User: The target is a Vibrionaceae protein annotated as the periplasmic component of an ABC-type Fe3+-hydroxamate transport system, possibly just one domain of it.

Target sequence: MNKLALSAVAAAVALSAAVPAHAATLFGVKVGADAWFNDAKVNDSRSESDSNTSGSYYVAFEHFVPLVPNFRLRYTDVDNGIVSFGQTEYTAYYEILDNDAVAFDIGVTMSKFNSGKFDGQSFSEWQPNLYGNVELGIPMTPLSLFGDLNFGNYDSTSTVDGQAGVKWSIPLVAADLNLRAGYRVMDYDFDFIKGDGEFFADGWFIGAEIDI

Starting antibody Fv: VH: EVQLQESGPSLVKPSQTLSLTCSVTGDSITSRRRSWIRKFPGNKLEYMGYISRAGVPKYHPSLKSRISITRDTSKNQYYLQLNSVTTEDTATYYCARNPLDYWGQGTSVTVSS VL: DIVLTQSPATLSVTPGDSVSLSCRASQSVDKYLHWYQQKSHESPRLLIKYATELVSGIPSRFSGSGSGTDFTLSINSVETEDFGMYFCQQTYERPSTFGGGTKLEIK

This is the structural model for those sequences.
Amino acid sequence: MNKLALSAVAAAVALSAAVPAHAATLFGVKVGADAWFNDAKVNDSRSESDSNTSGSYYVAFEHFVPLVPNFRLRYTDVDNGIVSFGQTEYTAYYEILDNDAVAFDIGVTMSKFNSGKFDGQSFSEWQPNLYGNVELGIPMTPLSLFGDLNFGNYDSTSTVDGQAGVKWSIPLVAADLNLRAGYRVMDYDFDFIKGDGEFFADGWFIGAEIDI
Amino acid sequence: EVQLQESGPSLVKPSQTLSLTCSVTGDSITSRRRSWIRKFPGNKLEYMGYISRAGVPKYHPSLKSRISITRDTSKNQYYLQLNSVTTEDTATYYCARNPLDYWGQGTSVTVSS
Amino acid sequence: DIVLTQSPATLSVTPGDSVSLSCRASQSVDKYLHWYQQKSHESPRLLIKYATELVSGIPSRFSGSGSGTDFTLSINSVETEDFGMYFCQQTYERPSTFGGGTKLEIK
């Protein structure tokens, strides 16, 4: 687990607890965790699919100050025995639409791959991505559909990390509890890896999010 | 069963653009990397490049300035475009699925005035 | 670019002989070396991947060995359908490259 991501989550929780109730309407904080049940393929048919459970953790800080982007930090730990890495994503984004029926965000993500191993090769690399997110509320229900994508092609390395699913919003006293389930795909082609640096993982996930 | 088939012109004039189509059946073109390979007279094989599952192409450095590999997922086809051809581009062109386990039958292309 | 040198250029044998075909790389390609067969008027066929892994559907008389720079494709008891061209390919470094081929022909 990335100590930076843990520190960021702790800081976000502490900041949320310090915000007065009337000031909380000016800022939003989201803290979440996902369990991602995935099968991975390395270099096409080189590796057998290995069932794996990956943890993903994030914190987002949202505000409505014009021209200043929102920020998300997400960490995903991947280890299928042949390929392993910690992925830390630093996302800056704008809310293009944000109403009860539709939410649409656009931004950029800088991804850092930490302590990477790929078939015996060590790596640590940065990857820039474009970020997008869409949420569609289902009328007359606490349910919404969502999808997000980080897509990058830099220095001959291409990365696609996308997910889609359903979110169930449960109001609590001081926050909303969002229960999430869906499907996530990572499709990476690492140019800095000798041989074929292809990593593909997909599977369903469940998660919980506190929206303050 | 997976099948790949190349189609396109058999004769192209120098300085023109060579355009080839690979039609795929029995498999989605987004399931694997999709490659173009050519075989010169004299049995020399050259790996020209591929398009990834995400639709991102990678090219042989010597061809990078004049090659384009694209796809149309709704037609389950992918394409090769080679600009500014010369007689040295005369070859049999193959499309193939990575790890090159299925190949098309090949299409012979002659570049001649 | 990594150069793959195949030897011999031509190998003449009678059916039933056992043969070995060589592929030598100009630098280490680890295990990222693959073997193909191409018969006259046919497309190449993948035989061996990652130096030693026999592809499903390929007869067990074919085998691969080696790592690093020196690789061998072996055919135990050559059959008449085995005559044709054999190529090696490395996928260790971009661009991927092929060897010049070995022609296996009937004596």

What is the site like?

Advisor: It spans strands carrying target S158, V160, D187, D189, E198 and F200, and loops carrying D44, R46, D119, D191 and K194 through D196. Numbering is sequential along each chain, and antibody residues are marked heavy or light. All structures and binding effects here are computed estimates, untested by experiment.

User: For the first round, pick the word for predicted binding with heavy R33I/R53G and light R94N: stronger or weaker?

Advisor: Much weaker. At the start, these arginines form salt bridges with target D44, D187, D189, D191, D196 and E198. Without them, no reliable pose emerges. Losing so much charge pairing is the likely cause, though the swaps cannot be judged separately.

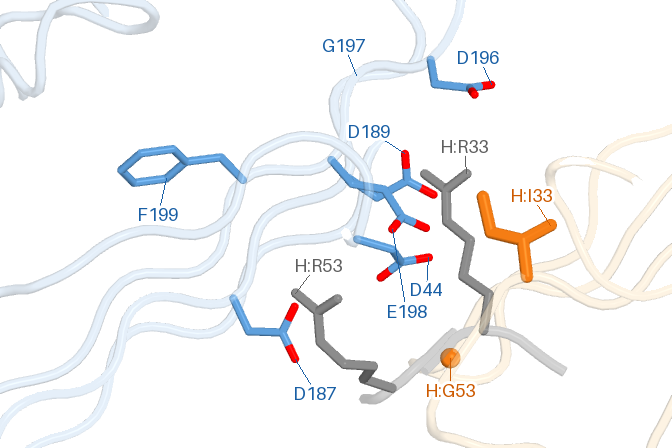
Heavy R33I/R53G near target D44, D187, D189, D196 and E198, with old side chains gray, new ones orange and target residues blue. Dashes in these pictures mark polar contacts in a single prediction; a bond that most other predictions lack is treated as absent in the text.

User: How does predicted binding shift, if at all, with light Y32R?

Advisor: It shifts downward. The tyrosine hydrogen-bonds to target D119 and rests against G195. Arginine reaches D119 and the D196 backbone but gives up G195, while light K31 loses its own D119 bridge. The new charge may merely displace an existing one.

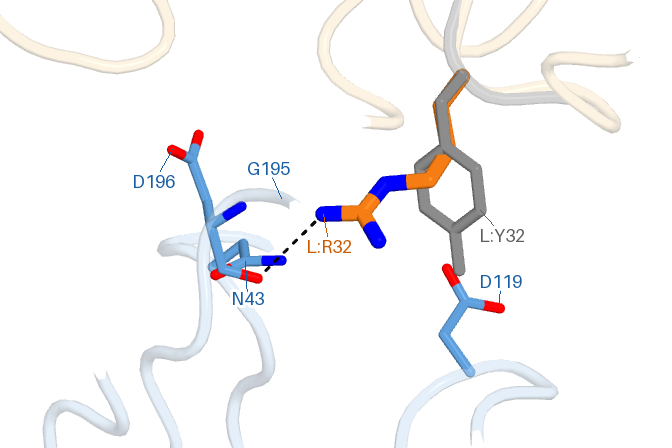
Light Y32R near target D119, G195 and D196, with the old binder overlaid on the new pose.

User: How would light Y50E change the interaction?

Advisor: It is predicted to strengthen it, so this becomes the parent sequence. The tyrosine only grazes target N43 and D196. Glutamate sits near target R46, a plausible charge match, although contact is faint. Elsewhere, heavy S52 gains a hydrogen bond to target D187 and heavy R33 settles against D44, so the benefit may be partly indirect.

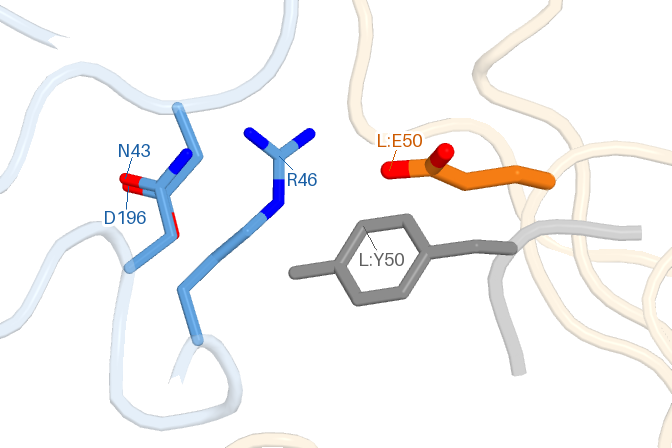
Light Y50E near target N43, R46 and D196.

User: Is light E50Y/Y92H predicted to be stronger or weaker?

Advisor: Much weaker. The restored tyrosine lies against target R46 but cannot offset its charge. Light H92 still touches target K194, yet lacks the backbone hydrogen bond that Y92 makes with G195. The pose moves and heavy-chain bonds to target D44 and D187 disappear. Both swaps may contribute.

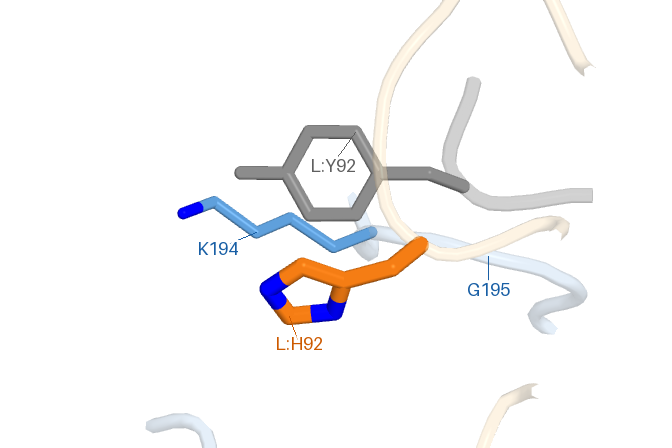
Light Y92H beside target K194 and G195.

User: Which way does the prediction move with light Y32N/Y92G?

Advisor: Downward. Light N32 hydrogen-bonds to target D119 and light G92 keeps the backbone bond to G195, but the rings that lie against G195 and K194 are gone, and the pose changes. This target loop seems to favor broad side chains covering it.

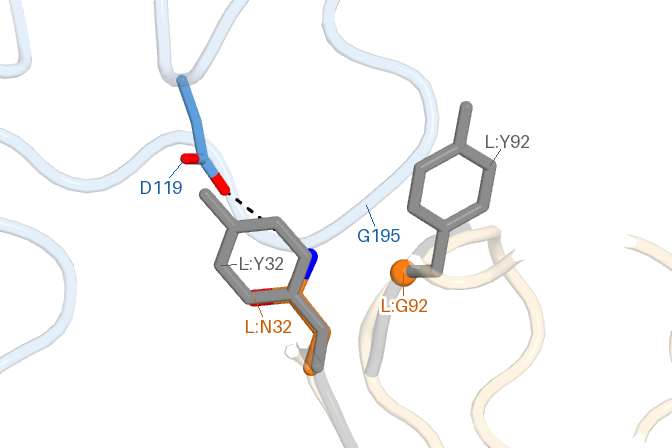
Light Y32N/Y92G near target D119 and G195, with the old binder overlaid on the new pose.

User: What would heavy R32T/P99L do to the interaction?

Advisor: It would weaken it, by prediction. Threonine still contacts target D44, but leucine trades the proline's contact with S45 for a glancing one with N43. Heavy R33 also leaves D44 for D189 and E198. A looser hold on the D44 loop may explain the decline.

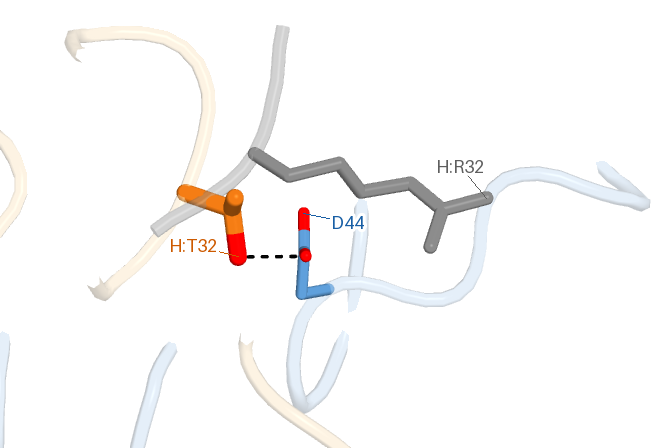
Heavy R32T beside target D44.

User: Stronger or weaker in the model with heavy A54L?

Advisor: Neither; about equal. Alanine already touches target V160 and D187, and leucine extends to V185 and F200. That nonpolar patch looks suitable for leucine, so the contacts don't explain the lack of gain. The parent sequence keeps alanine.

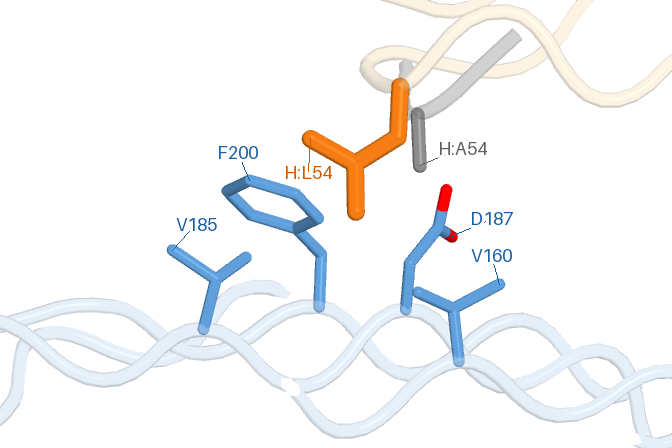
Heavy A54L among target V160, V185, D187 and F200.

User: Does predicted binding shift with heavy S52R/V56M/K58S?

Advisor: It shifts upward, and all three enter the parent sequence. Heavy S52 offers one hydrogen bond to target D187, whereas arginine forms a salt bridge there and bonds to its backbone and to S158. Methionine leaves target F151 and brushes S158 and V160, while heavy S58 loses the lysine's bond to the S156 backbone. The arginine looks most helpful, but this round doesn't isolate it.

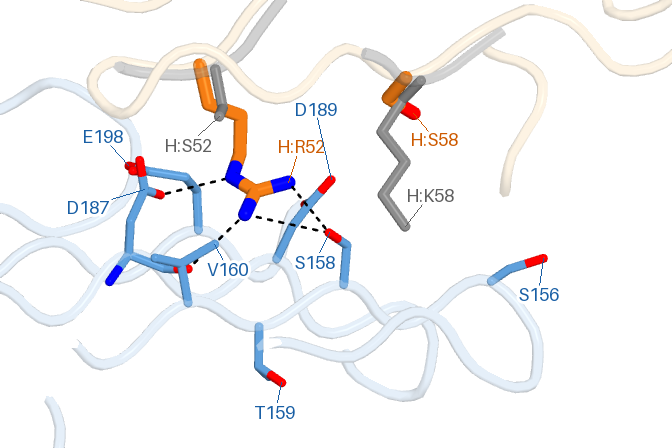
Heavy S52R/K58S near target S156, S158, D187 and D189.

User: How would heavy S58N/P99A with light R94M change things?

Advisor: They are predicted to weaken binding greatly. Heavy positions 58 and 99 make little contact before or after. Light R94, however, bridges target D189 and D191, while methionine finds no lasting partner and the pose moves. Leaving those aspartates without that arginine is probably the main cost.

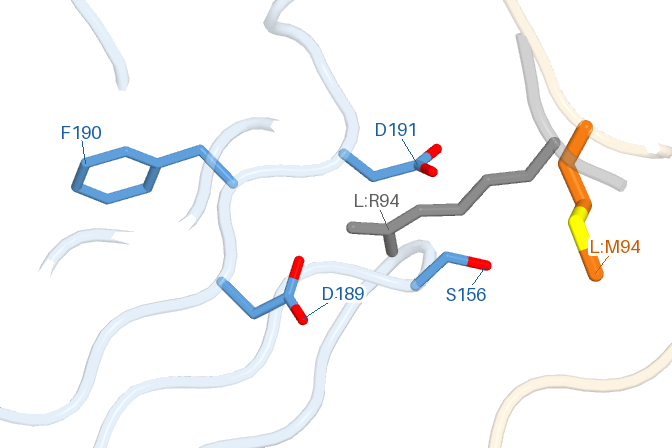
Light R94M near target S156, D189 and D191.

User: Which word fits the prediction for heavy A54L/S58K, stronger or weaker?

Advisor: Stronger, and both join the parent sequence. Leucine again covers target V160, V185 and F200. Where serine hardly reaches target D189, the restored lysine forms a salt bridge and also bonds to the S156 backbone. Since leucine alone makes no clear difference earlier, the gain may come from lysine or from the combination in this new setting.

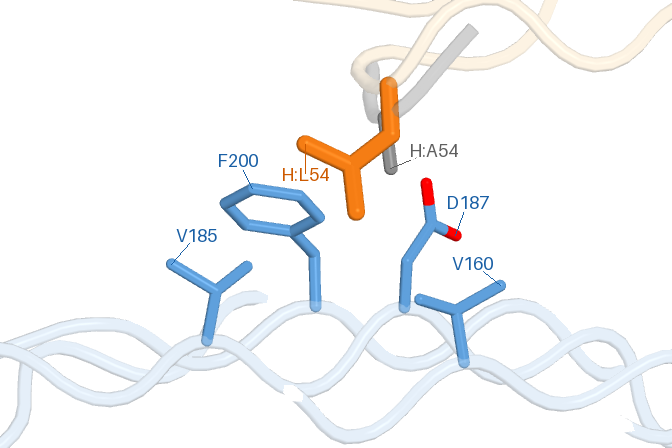
Heavy A54L against target V160, V185, D187 and F200.

User: How does modeled binding shift with heavy L54Y?

Advisor: Downward. Tyrosine keeps target V185, D187 and F200 but loses V160, as does neighboring heavy M56. The bridge that light E50 now makes with target R46 also goes. The larger, rigid ring probably fits this patch less well than leucine.

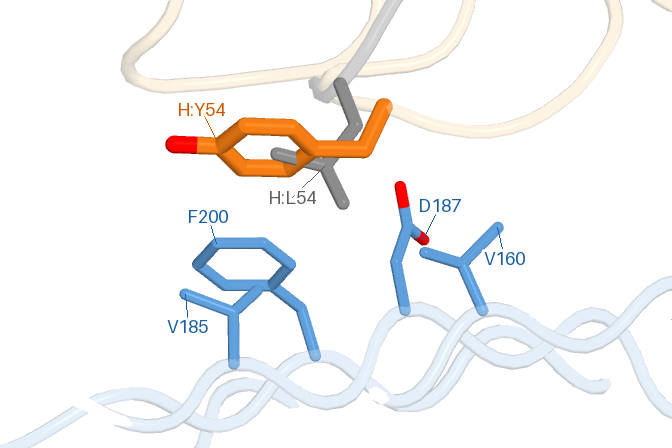
Heavy L54Y near target V160, V185, D187 and F200.

User: How would heavy R52L with light T91S affect the interaction?

Advisor: It likely wouldn't change it in the model, and the parent sequence stays. Leucine rests on target D189, giving up the arginine's bonds to S158 and D187. Serine loses the threonine's backbone bonds to G195 and D196. New contacts from heavy R33 and Y50 to D189 may compensate, so heavy R52 appears replaceable despite its reach.

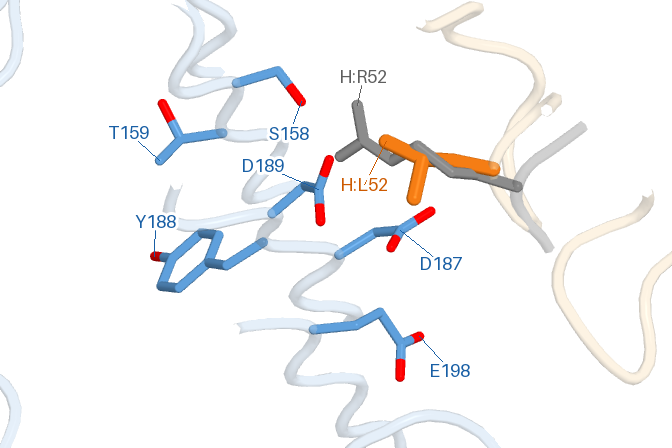
Heavy R52L near target S158, D187 and D189.

User: Stronger or weaker, as predicted, for heavy R33L/M56H with light Y92W?

Advisor: Much weaker. Heavy L33 still touches target D44 and E198 but cannot make the arginine's salt bridges to D44 and D196. Histidine loses the methionine's contacts with V160 and D187, while tryptophan preserves the tyrosine's contacts. That points toward the heavy swaps without clearing the tryptophan.

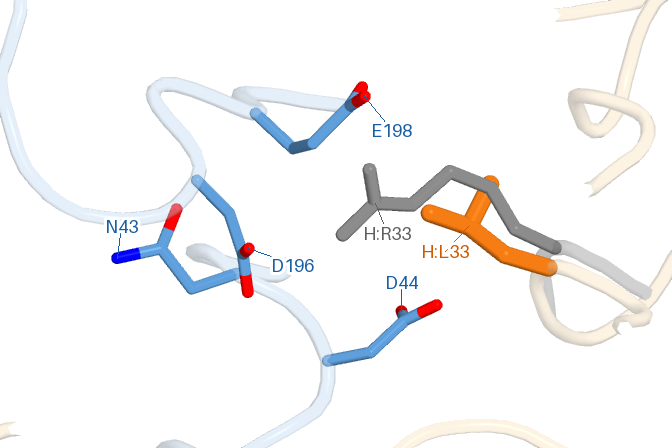
Heavy R33L near target D44, D196 and E198.

User: Where does predicted binding go with heavy R33Y/N98H and light R94K?

Advisor: Sharply downward. Tyrosine also keeps contact at heavy 33 without the salt bridges, while histidine sits closer against target D44 than asparagine does. Light K94 bridges only target D189, where arginine spans D189, D191 and D196. Arginine's broad charged tip may matter as well as its charge.

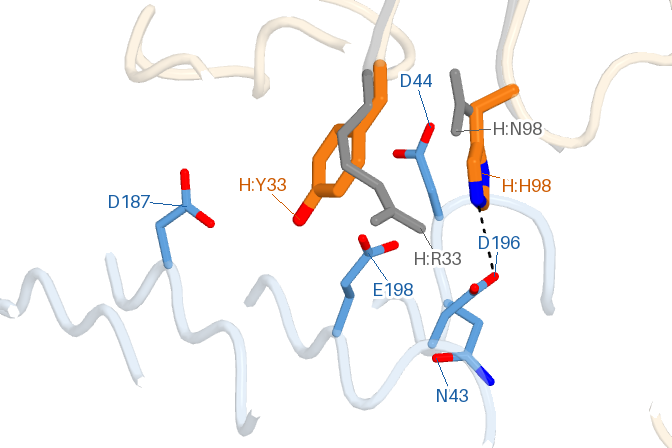
Heavy R33Y/N98H near target D44, D196 and E198.

User: How would heavy R33L/Y50R with light Y92S alter the interaction?

Advisor: They are expected to weaken it greatly. Heavy Y50 only skims target D189, whereas arginine bridges D189, D196 and E198. But heavy L33 again lacks its salt bridges, and light S92 lets go of the tyrosine's hold on target K194 and G195. Positive charge nearby evidently doesn't cover these combined losses.

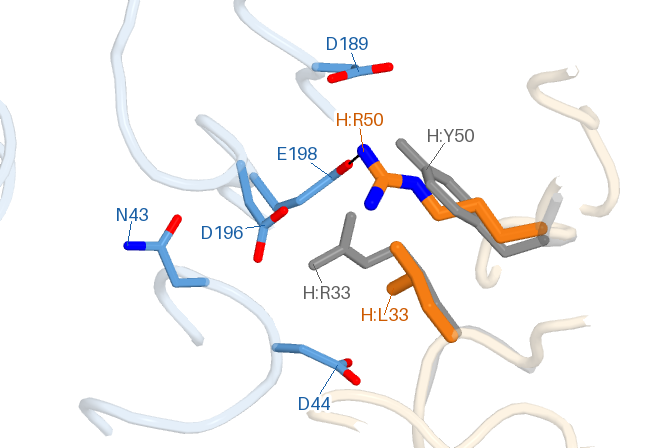
Heavy R33L/Y50R near target D44, D189, D196 and E198.

User: And is light K31Y/R94S stronger or weaker in the prediction?

Advisor: Weaker. Tyrosine removes the lysine's possible repulsion with target R46, but also its salt bridge to D119. Serine gives up the arginine's bridges to target D189, D191 and D196, and heavy K58 picks up D191. The lost charge pairs probably outweigh any relief.

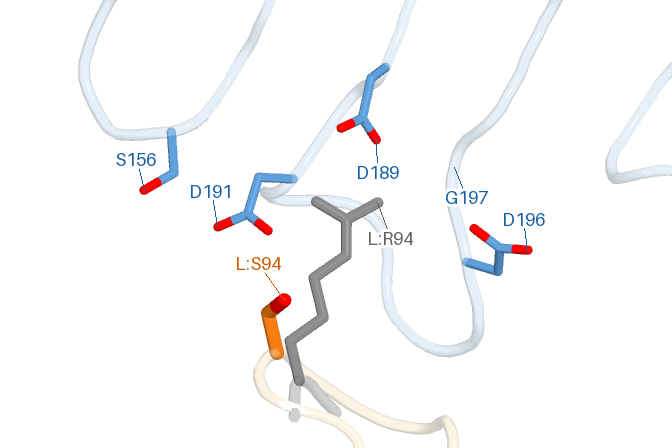
Light R94S near target D189, D191 and D196.

User: Which design comes out best overall?

Advisor: The parent sequence from round ten, with heavy S52R/A54L/V56M and light Y50E, and heavy K58 back as it begins. It is predicted to bind far better than the start, with a confidently modeled interface.

Final sequence: VH: EVQLQESGPSLVKPSQTLSLTCSVTGDSITSRRRSWIRKFPGNKLEYMGYIRRLGMPKYHPSLKSRISITRDTSKNQYYLQLNSVTTEDTATYYCARNPLDYWGQGTSVTVSS VL: DIVLTQSPATLSVTPGDSVSLSCRASQSVDKYLHWYQQKSHESPRLLIKEATELVSGIPSRFSGSGSGTDFTLSINSVETEDFGMYFCQQTYERPSTFGGGTKLEIK

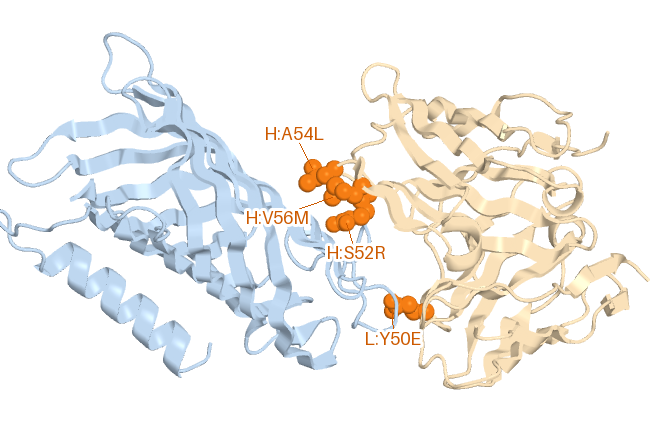
The final complex, with the target pale blue, the binder pale orange and side chains that differ from the start as orange spheres.

User: What does this target want from a binder?

Advisor: The predictions favor well-placed positive charge against its acidic surface. Arginine is preferred at heavy 33, facing target D44 and D196, and at light 94, facing D189, D191 and D196. Every variant replacing either fares worse, though always alongside other swaps. Heavy K58 adds a bridge to target D189, and heavy R52 suits D187 but seems less essential. Near target R46, the preference reverses to glutamate at light 50.

They also favor tyrosines at light 32 and 92 against target K194 and G195, and flexible nonpolar side chains, heavy L54 and M56, on the patch around target V160. They argue against removing the central arginines, shrinking those tyrosines, putting tyrosine at heavy 54, or adding arginine at light 32 simply because an aspartate is close.